Client: My target is a STAS/SEC14 domain-containing protein from Cytophagales, possibly just one domain of it.

Target sequence: MLYQNERKTFLIEEVILTDPHVSDNQETKIKKALRLYLIGRLTVEEHREGFETYFEMFRDGNYTHAIFDYLKLEYDPPQSRAWFVTSYVPRYGRELKERECYVAVIEPSNMFQKMTTSLIGGSIQKIYNNLHISYFSDIEKGQNWLLKQ

Starting minibinder: KKAAKAFAAEMLEFAKAVVKFPGEVSDDDELVIVIVKEFYAALKKLIKENGIDPKKFKKRMKKIMSALEKKIKKKKKKQ

Modelled complex:
């Protein structure tokens, strides 16, 4: 685990993506992704610290593949979502504009949070054509999609 | 269920926060406009489908949309 906050509501780890059909003879085409987890009910401070840490690791580690794992997310504050779309995303769209980035979102189980996440992600892609976002019900499907990118 | 009413209130708080947030970069204004308009449409649908009294939500949405329009006008004057 590259990062975890005190309450373990925000986690970051590196994931090694491998194709099981190719791994026997060729391990040279290994892709890595940076995976964040939102778990339970986040505070404004936990959300902001975690995402700022994630961006620094993503940018400085030269990642192009991301996993946003919201499966266990129960609640994040509206102010945090507002900060995310007004300050966080535009900074990343600008600082990483030369990098094609692929984000696999593992959807939250709550139907209303799923709708909110989908609306935000759809809006981001309309404005930032270097950010490619797709939605999955489970981690395996998200990883398989990322391997093909 | 009545959880939908609580979620609608949270959607309004999000839209309000997005419009009120100062933002640092011009590209974020375009994203703000898109998000607020899409959330307004989704909120209206949620209210209708769940039988929620629309009066409070419509009044609050009108305030948010007015604030968005002022933000757009203020940016155009600086251009």
């Amino acid at each position: 685990m590259l990062y975890q906050n005190e309450r373990k509501t925000f986690l970051i780890e590196e994931v090694i993506l491998t194709d099981p059909h190719v791994s026997d003879n060729q391990e040279t085409k290994i892709k890595k992704a940076l995976r964040l987890y939102l778990i339970g009910r986040l505070t404004v401070e936990e959300h902001r610290e975690g995402f700022e840490t994630y961006f620094e690791m993503f940018r400085d580690g030269n990642y192009t593949h991301a996993i946003f794992d919201y499966l266990k997310l129960e609640y994040d504050p509206p102010q945090s979502r507002a900060w995310f779309v007004t300050s966080y995303v535009p900074r990343y769209g600008r600082e990483l504009k030369e990098r094609e980035c692929y984000v696999a979102v593992i959807e939250p189980s709550n139907m209303f949070q799923k709708m909110t996440t989908s609306l935000i992600g759809g809006s981001i892609q309309k404005i930032y054509n270097n950010l490619h976002i797709s939605y999955f019900s489970d981690i395996e499907k998200g990883q398989n999609w990322l391997l093909k990118q | 269920k009545k959880a939908a009413k609580a979620f609608a209130a949270e959607m309004l708080e999000f839209a309000k926060a997005v419009v009120k947030f100062p933002g640092e970069v011009s590209d974020d204004d375009e994203l703000v406009i898109v998000i607020v308009k899409e959330f307004y449409a989704a909120l209206k649908k949620l209210i209708k489908e769940n039988g929620i009294d629309p009066k409070k939500f419509k009044k609050r949405m009108k305030k948010i949309m007015s604030a968005l329009e002022k933000k757009i006008k203020k940016k155009k004057k600086k251009q």

Where is the site?

Consultant: On a largely helical surface, roughly target residues 75–94 and 112–128. All structures and outcomes here are model predictions, untested by experiment. Substitutions are always in the binder, and the residues they touch are the target's. Each variant is built on, and compared with, the running best.

Client: Binder Phe14 lies against target Arg81, Ala82, Val85 and Ile120, while Ala17 and Val32 only graze the surface. Does Phe14Leu + Ala17Gly + Val32Ala compromise recognition?

Consultant: Yes, predicted recognition suffers, and no reliable pose emerges. All three side chains shrink, and glycine may also loosen the first helix.

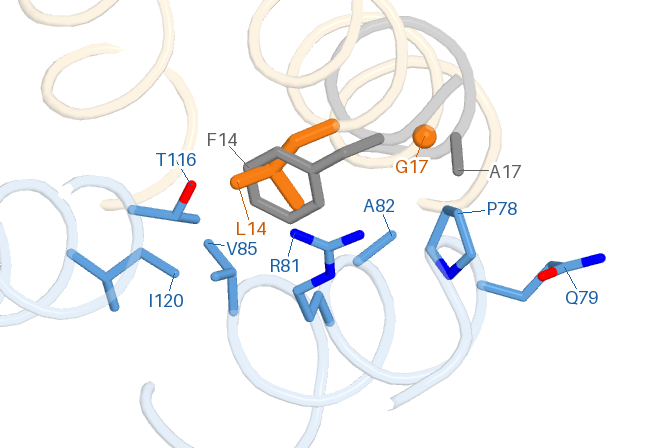
Phe14Leu + Ala17Gly near target Pro78, Arg81, Ala82 and Val85, with old side chains gray, new ones orange and target residues blue. Each close-up shows one of several predicted models, with close polar atoms joined by dashes; the text counts only contacts that most of the models share.

Client: Phe7 touches target Phe112 and Met115, Ser26 has no steady partner, and Val34 meets Ser123. Claim: Phe7Ile + Ser26Asp + Val34Leu and the running best bind about equally. True or false?

Consultant: True, as modelled, so the start stays. Ile7 contacts Met111 and Phe112, Asp26's backbone hydrogen-bonds to Arg94, and Leu34 adds Lys126 and Ile127. Extra contacts need not bring a gain.

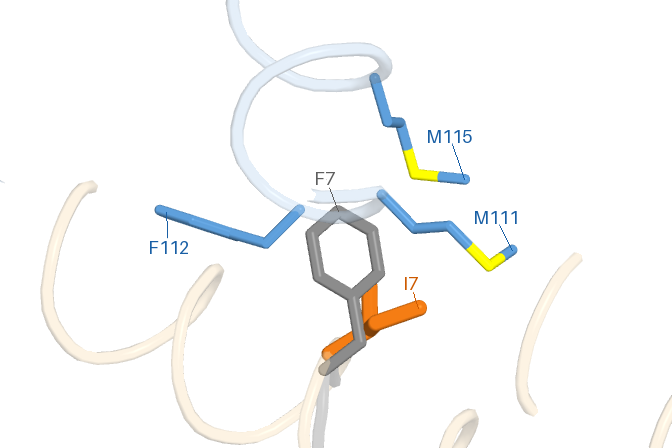
Phe7Ile near target Met111, Phe112 and Met115, with the old binder overlaid on the new pose.

Client: Ile35 rests on target Val85 and Ser123. How would you describe the impact of Phe7Leu + Ile35Pro on binding?

Consultant: Strongly negative, by prediction, with no dependable placement. Proline lacks a backbone amide hydrogen and probably disrupts the second helix, though Leu7 may contribute.

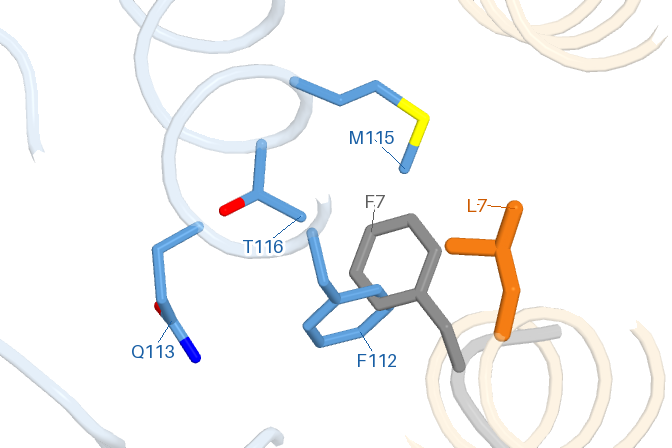
Phe7Leu near target Phe112, Met115 and Thr116.

Client: Glu13 touches target Pro78, and Leu31 nestles among Val89, Ser123, Ile124 and Ile127. Does Glu13Asp + Leu31Tyr compromise recognition?

Consultant: Yes, severely in the model, which cannot settle on a pose. Tyrosine may be too bulky for leucine's niche, and aspartate suits helices less than glutamate.

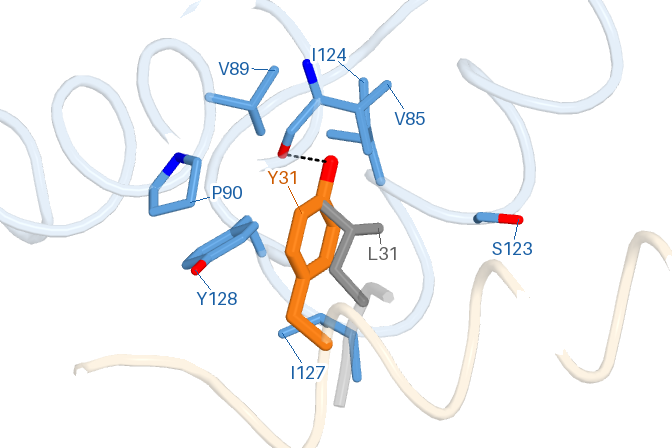
Leu31Tyr near target Val89, Ser123, Ile124 and Ile127.

Client: Ala4 just brushes target Phe112, and Phe14 covers the patch around Ala82. Claim: Ala4Gly + Phe14Lys and the running best bind about equally. True or false?

Consultant: False; predicted binding is far worse, with no trustworthy pose. Lysine would put positive charge on a mostly nonpolar patch beside Arg81, and glycine could fray the helix.

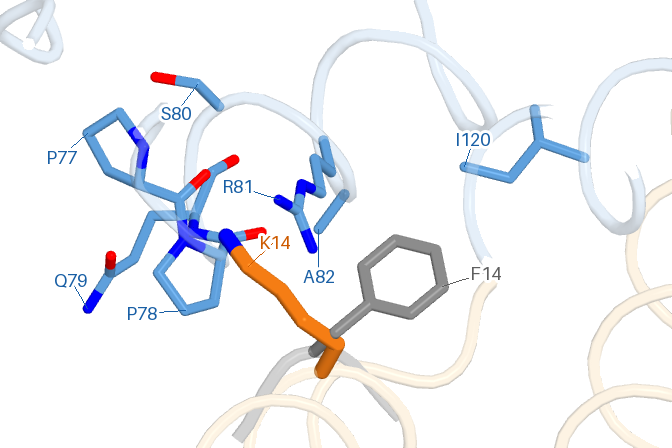
Phe14Lys near target Arg81, Ala82 and Ile120, with the variant overlaid on the earlier pose.

Client: Ala3 skims target Phe112, and Val18 sits beside Phe14 on Ala82 and Val85. How would you describe the impact of Ala3Ser + Phe14Tyr + Val18Ala?

Consultant: Negative, most likely, and the modelled placement is uncertain. Tyrosine's hydroxyl may lack a partner, while Ala18 offers less nonpolar surface.

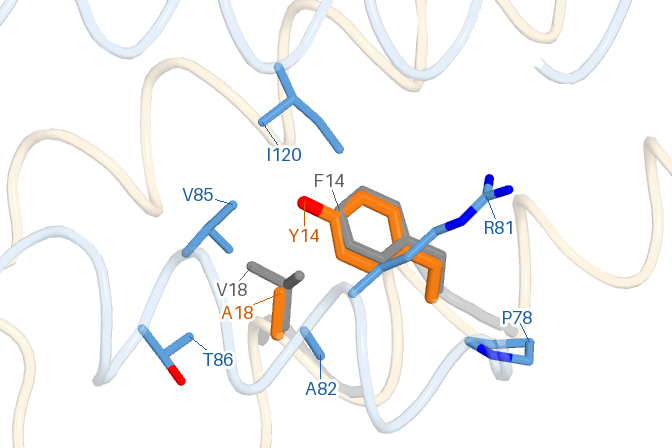
Phe14Tyr + Val18Ala near target Arg81, Ala82, Val85 and Ile120.

Client: Phe39 presses on target Thr116, Leu119 and Ile120, and Ile35 on Val85 and Ser123. Does Ile35Val + Phe39Ala compromise recognition?

Consultant: No, predicted recognition improves, making this the running best. Val35 keeps Val85, Ala39 only grazes Leu119, and binder Met11 and Glu38 now reach Leu119. Removing bulk perhaps lets the helices seat better.

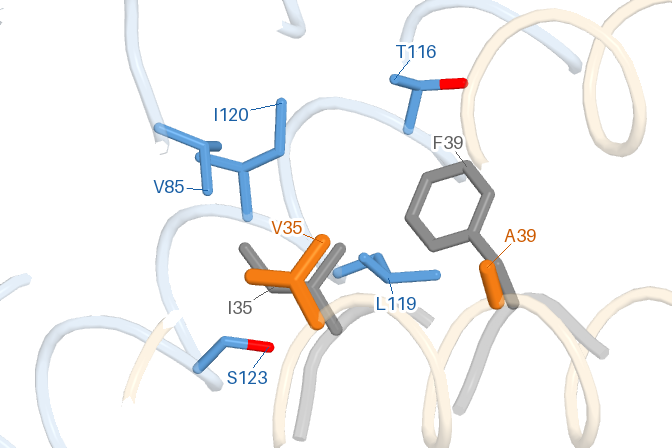
Ile35Val + Phe39Ala near target Val85, Thr116, Leu119 and Ile120.

Client: Phe7 now contacts target Met111 and Phe112, Glu10 touches Phe112 and pairs with Arg81, and Leu46 meets Met115. Claim: Phe7Leu + Glu10Ile + Leu46Lys and the running best bind about equally. True or false?

Consultant: False; it is predicted to bind far worse, without a reliable pose. Removing a salt bridge and placing charge against methionine could both hurt.

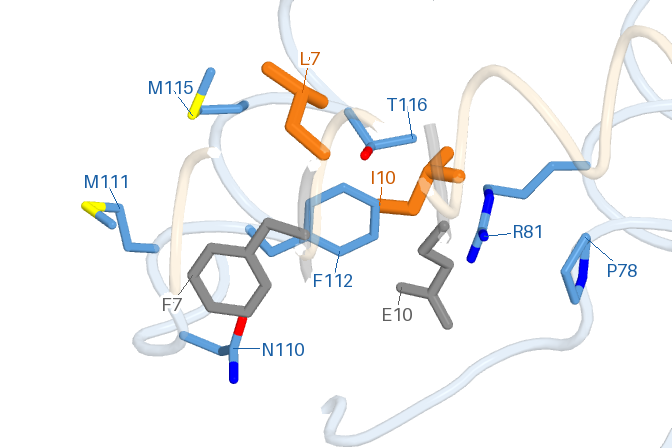
Glu10Ile + Phe7Leu near target Arg81, Met111 and Phe112, with the variant overlaid on the earlier pose.

Client: Phe21 covers target Ala82, Trp83 and Thr86, while loop residue Asp28 touches Pro90 and hydrogen-bonds to Tyr128. How would you describe the impact of Phe7Ile + Phe21Leu + Asp28Val?

Consultant: Positive, by prediction, so all three carry forward. Ile7 keeps Met111 and Phe112, Leu21 keeps Ala82 and Trp83, and Val28 has no steady partner. Binder Met11 and Phe14 gain Thr116, suggesting a subtle reseating, though no single substitution can be credited.

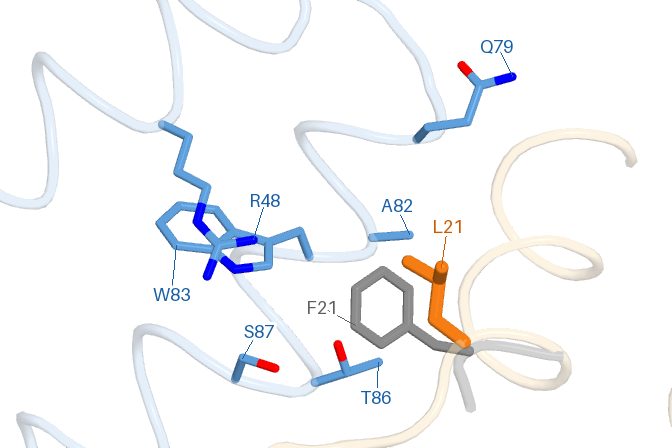
Phe21Leu near target Ala82, Trp83 and Thr86.

Client: Glu10 touches target Phe112. Glu24, though near Glu52, forms salt bridges with Arg48 and Arg91 and a backbone hydrogen bond to Ser87. Does Glu10Gly + Glu24Lys compromise recognition?

Consultant: Yes, the predicted loss is large. Gly10 hardly reaches Phe112, and Lys24 holds no steady contact, plausibly because the arginines repel it.

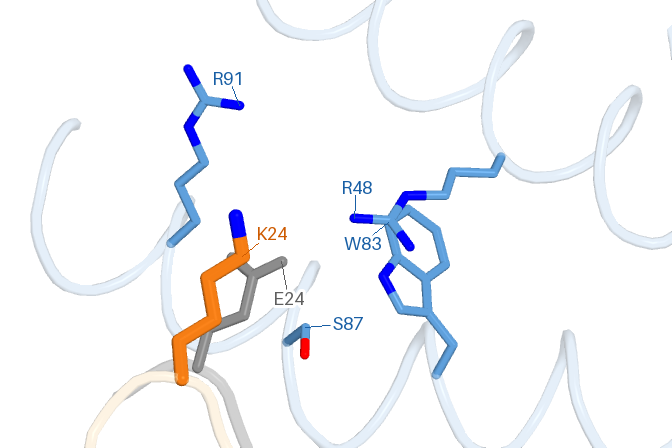
Glu24Lys near target Arg48, Ser87 and Arg91.

Client: Glu30 leans on target Ile127, and Glu24 bridges those arginines. Claim: Glu24Gly + Glu30Asp and the running best bind about equally. True or false?

Consultant: False; modelled binding is worse. Asp30 retains Ile127 but Gly24 loses its partners, suggesting that the bridges help this design.

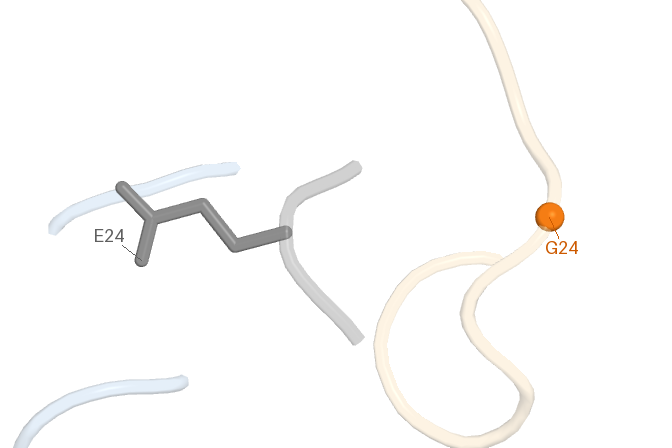
Glu24Gly, with the old binder overlaid on the new pose and no target residue close enough to draw.

Client: Met11 touches target Met115 and Thr116, Val18 touches Ala82, and Glu38 meets Leu119 and pairs with Lys126. How would you describe the impact of Met11Phe + Val18Ile + Glu38Asp?

Consultant: Strongly negative, the model suggests. Yet Phe11 contacts Met115 and Leu119, Ile18 keeps Ala82, and Asp38 keeps both partners while hydrogen-bonding to Ser123. These contacts don't explain the drop.

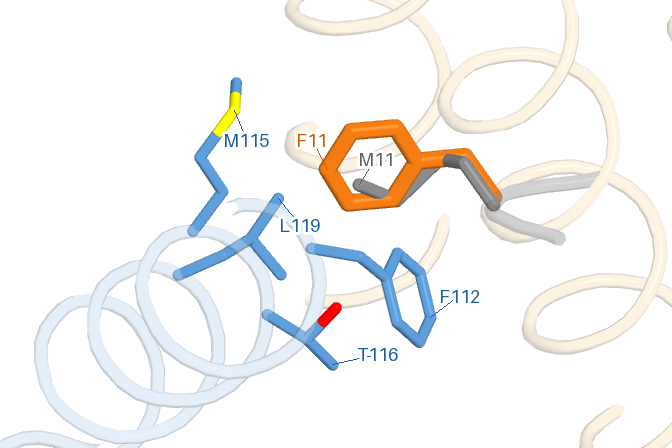
Met11Phe near target Met115, Thr116 and Leu119.

Client: Leu31 fits among target Val85, Val89, Ser123, Ile124 and Ile127, and Val35 touches Val85 and Leu119. Does Leu31Phe + Val35Ile compromise recognition?

Consultant: Yes, greatly, by prediction, leaving no credible pose. The start accommodates Ile35, so I suspect the ring at 31 crowds its niche, as tyrosine may.

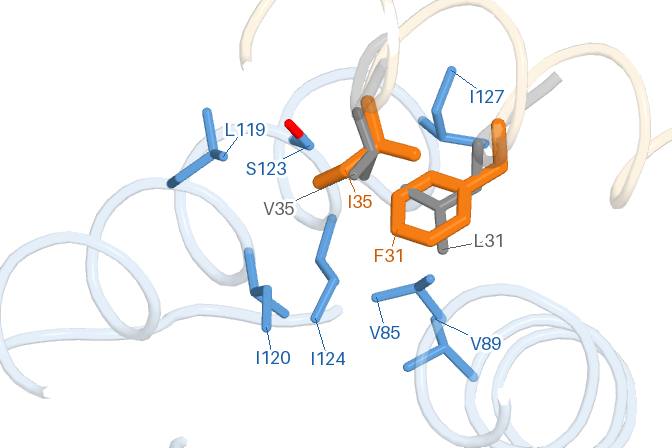
Leu31Phe + Val35Ile near target Val85, Val89, Leu119 and Ile124.

Client: With Glu24 on the target arginines, Leu31 in its niche and Glu38 on Lys126, consider Glu24Asp + Leu31Met + Glu38Asp. Claim: it and the running best bind about equally. True or false?

Consultant: False; predicted binding is worse. Met31 keeps leucine's partners and Asp38 keeps Lys126, but Asp24 has no steady contact. The right charge may be insufficient without glutamate's reach.

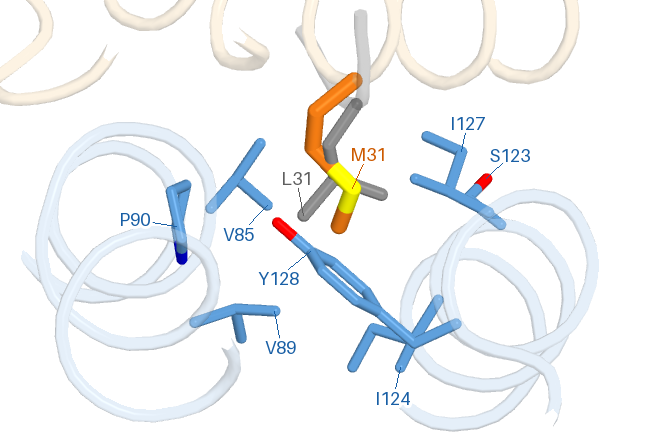
Leu31Met near target Val85, Val89, Ile124 and Ile127.

Client: Ile7 touches target Met111 and Phe112, Met11 touches Met115 and Thr116, and Pro22 skims Thr86 and Ser87. How would you describe the impact of Ile7Tyr + Met11Phe + Pro22Val?

Consultant: Positive, most likely; the prediction makes it the running best. Tyr7 meets Phe112, Phe11 spans Phe112, Met115 and Leu119, and Val22 has no steady partner. Rings may suit this nonpolar patch, and losing proline may steady the helix. Phe11 also features in an earlier decline, so context seems to matter.

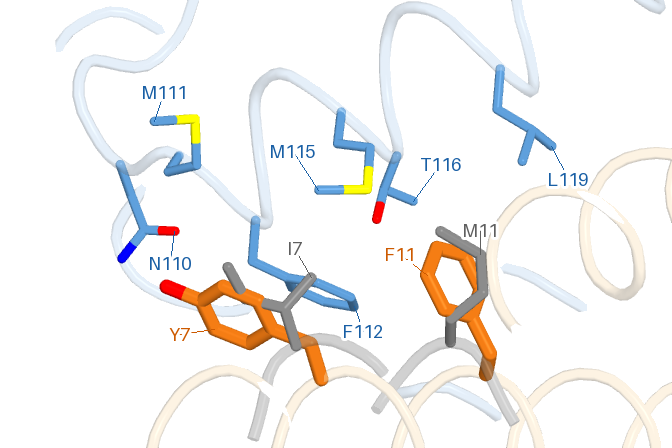
Met11Phe + Ile7Tyr near target Phe112, Met115 and Leu119.

Client: Val35 now touches target Val85 and Ser123, and Leu46 touches Met115. Does Val35Tyr + Leu46Val compromise recognition?

Consultant: No, predicted recognition improves, and both carry forward. Tyr35 adds Leu119 and Ile120, Val46 adds Phe112, and binder Tyr7 hydrogen-bonds to Thr116, although Phe11 loses Phe112 and Met115. Tyr35 may fill space that Phe39 vacated.

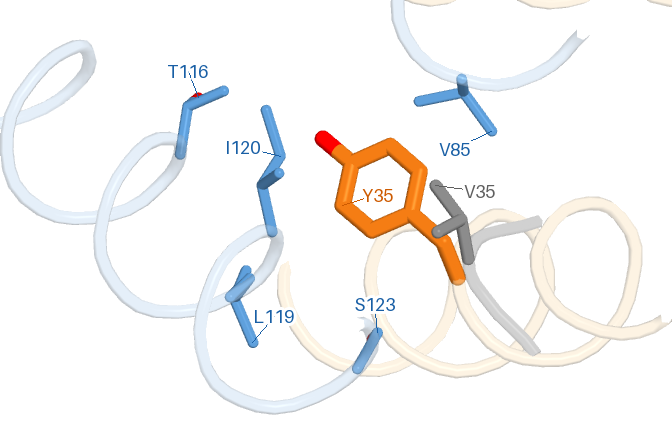
Val35Tyr near target Val85, Leu119, Ile120 and Ser123.

Client: Phe14 rests on target Pro78, Arg81 and Ala82, Val34 on Ser123, and Tyr35 spans Val85 to Ser123. Claim: Phe14Lys + Val34Leu + Tyr35Leu and the running best bind about equally. True or false?

Consultant: False; modelled binding is far worse, with no settled pose. Leu34 appears tolerated earlier, so the two lost rings and the charge beside Arg81 are likelier causes.

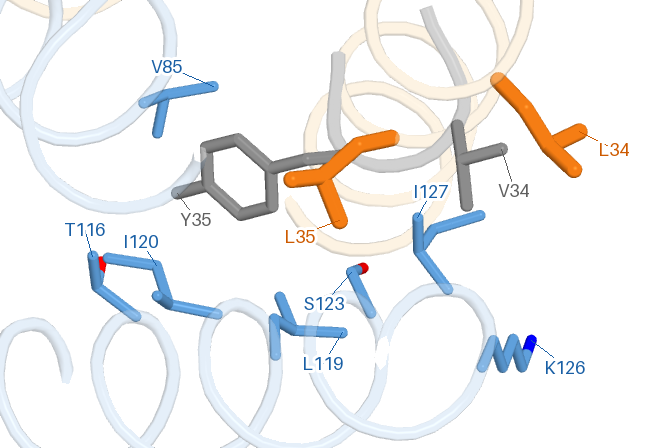
Tyr35Leu + Val34Leu near target Val85, Leu119 and Ser123, with the variant overlaid on the earlier pose.

Client: Val32 touches target Val85 and Thr86, with Phe14 and Val34 as before. How would you describe the impact of Phe14Trp + Val32Gln + Val34Arg?

Consultant: Strongly negative, by prediction, and no convincing pose remains. Tryptophan may be oversized, glutamine makes a nonpolar contact polar, and arginine could repel target Lys126.

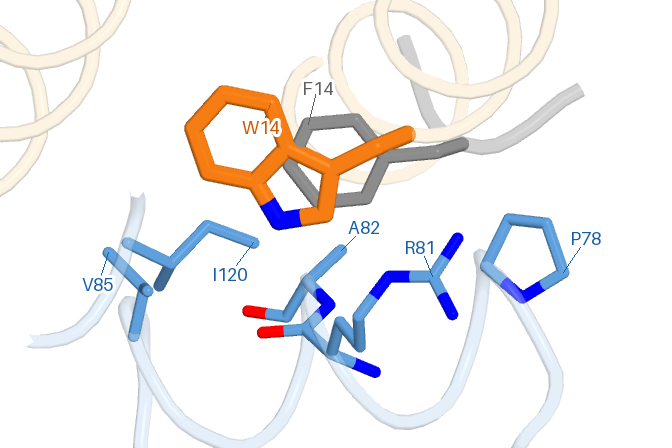
Phe14Trp near target Pro78, Arg81, Ala82 and Val85.

Client: Which design is best overall?

Consultant: The Val35Tyr + Leu46Val variant, which has a confidently modelled interface and is predicted to bind far better than the start.

Final sequence: KKAAKAYAAEFLEFAKAVVKLVGEVSDVDELVIVYVKEAYAALKKVIKENGIDPKKFKKRMKKIMSALEKKIKKKKKKQ

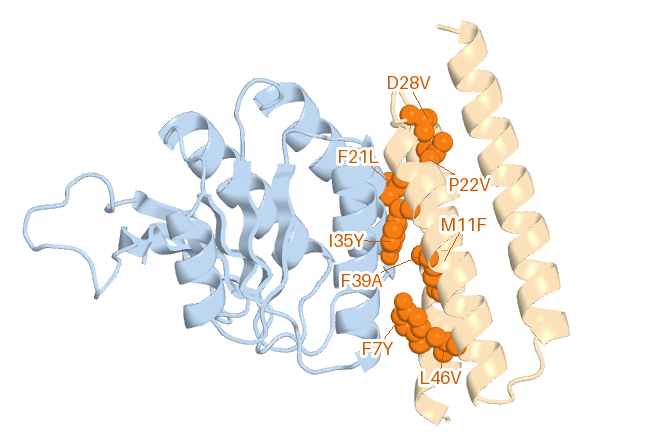
The final complex, with the target pale blue, the binder pale orange and side chains differing from the start as orange spheres.

Client: What does this target want from a binder?

Consultant: The predictions favor a largely nonpolar face: Phe14 against target Pro78, Arg81 and Ala82, Leu31 among Val89, Ile124 and Ile127, and Tyr35 across Val85, Leu119 and Ile120, with a small residue at 39. Binder Tyr7 and Val46 cover the Phe112 patch, and Leu21 covers Trp83.

Around it they favor acids, with binder Asp29 pairing with target Arg94 and Glu38 with Lys126. Glu24 seems useful in an intermediate design, though it is not a main final contact.

They disfavor replacing Phe14, rings at 31, lysine near the target's arginines, and new glycine or proline within helices. Since substitutions always come in groups, each preference remains an inference.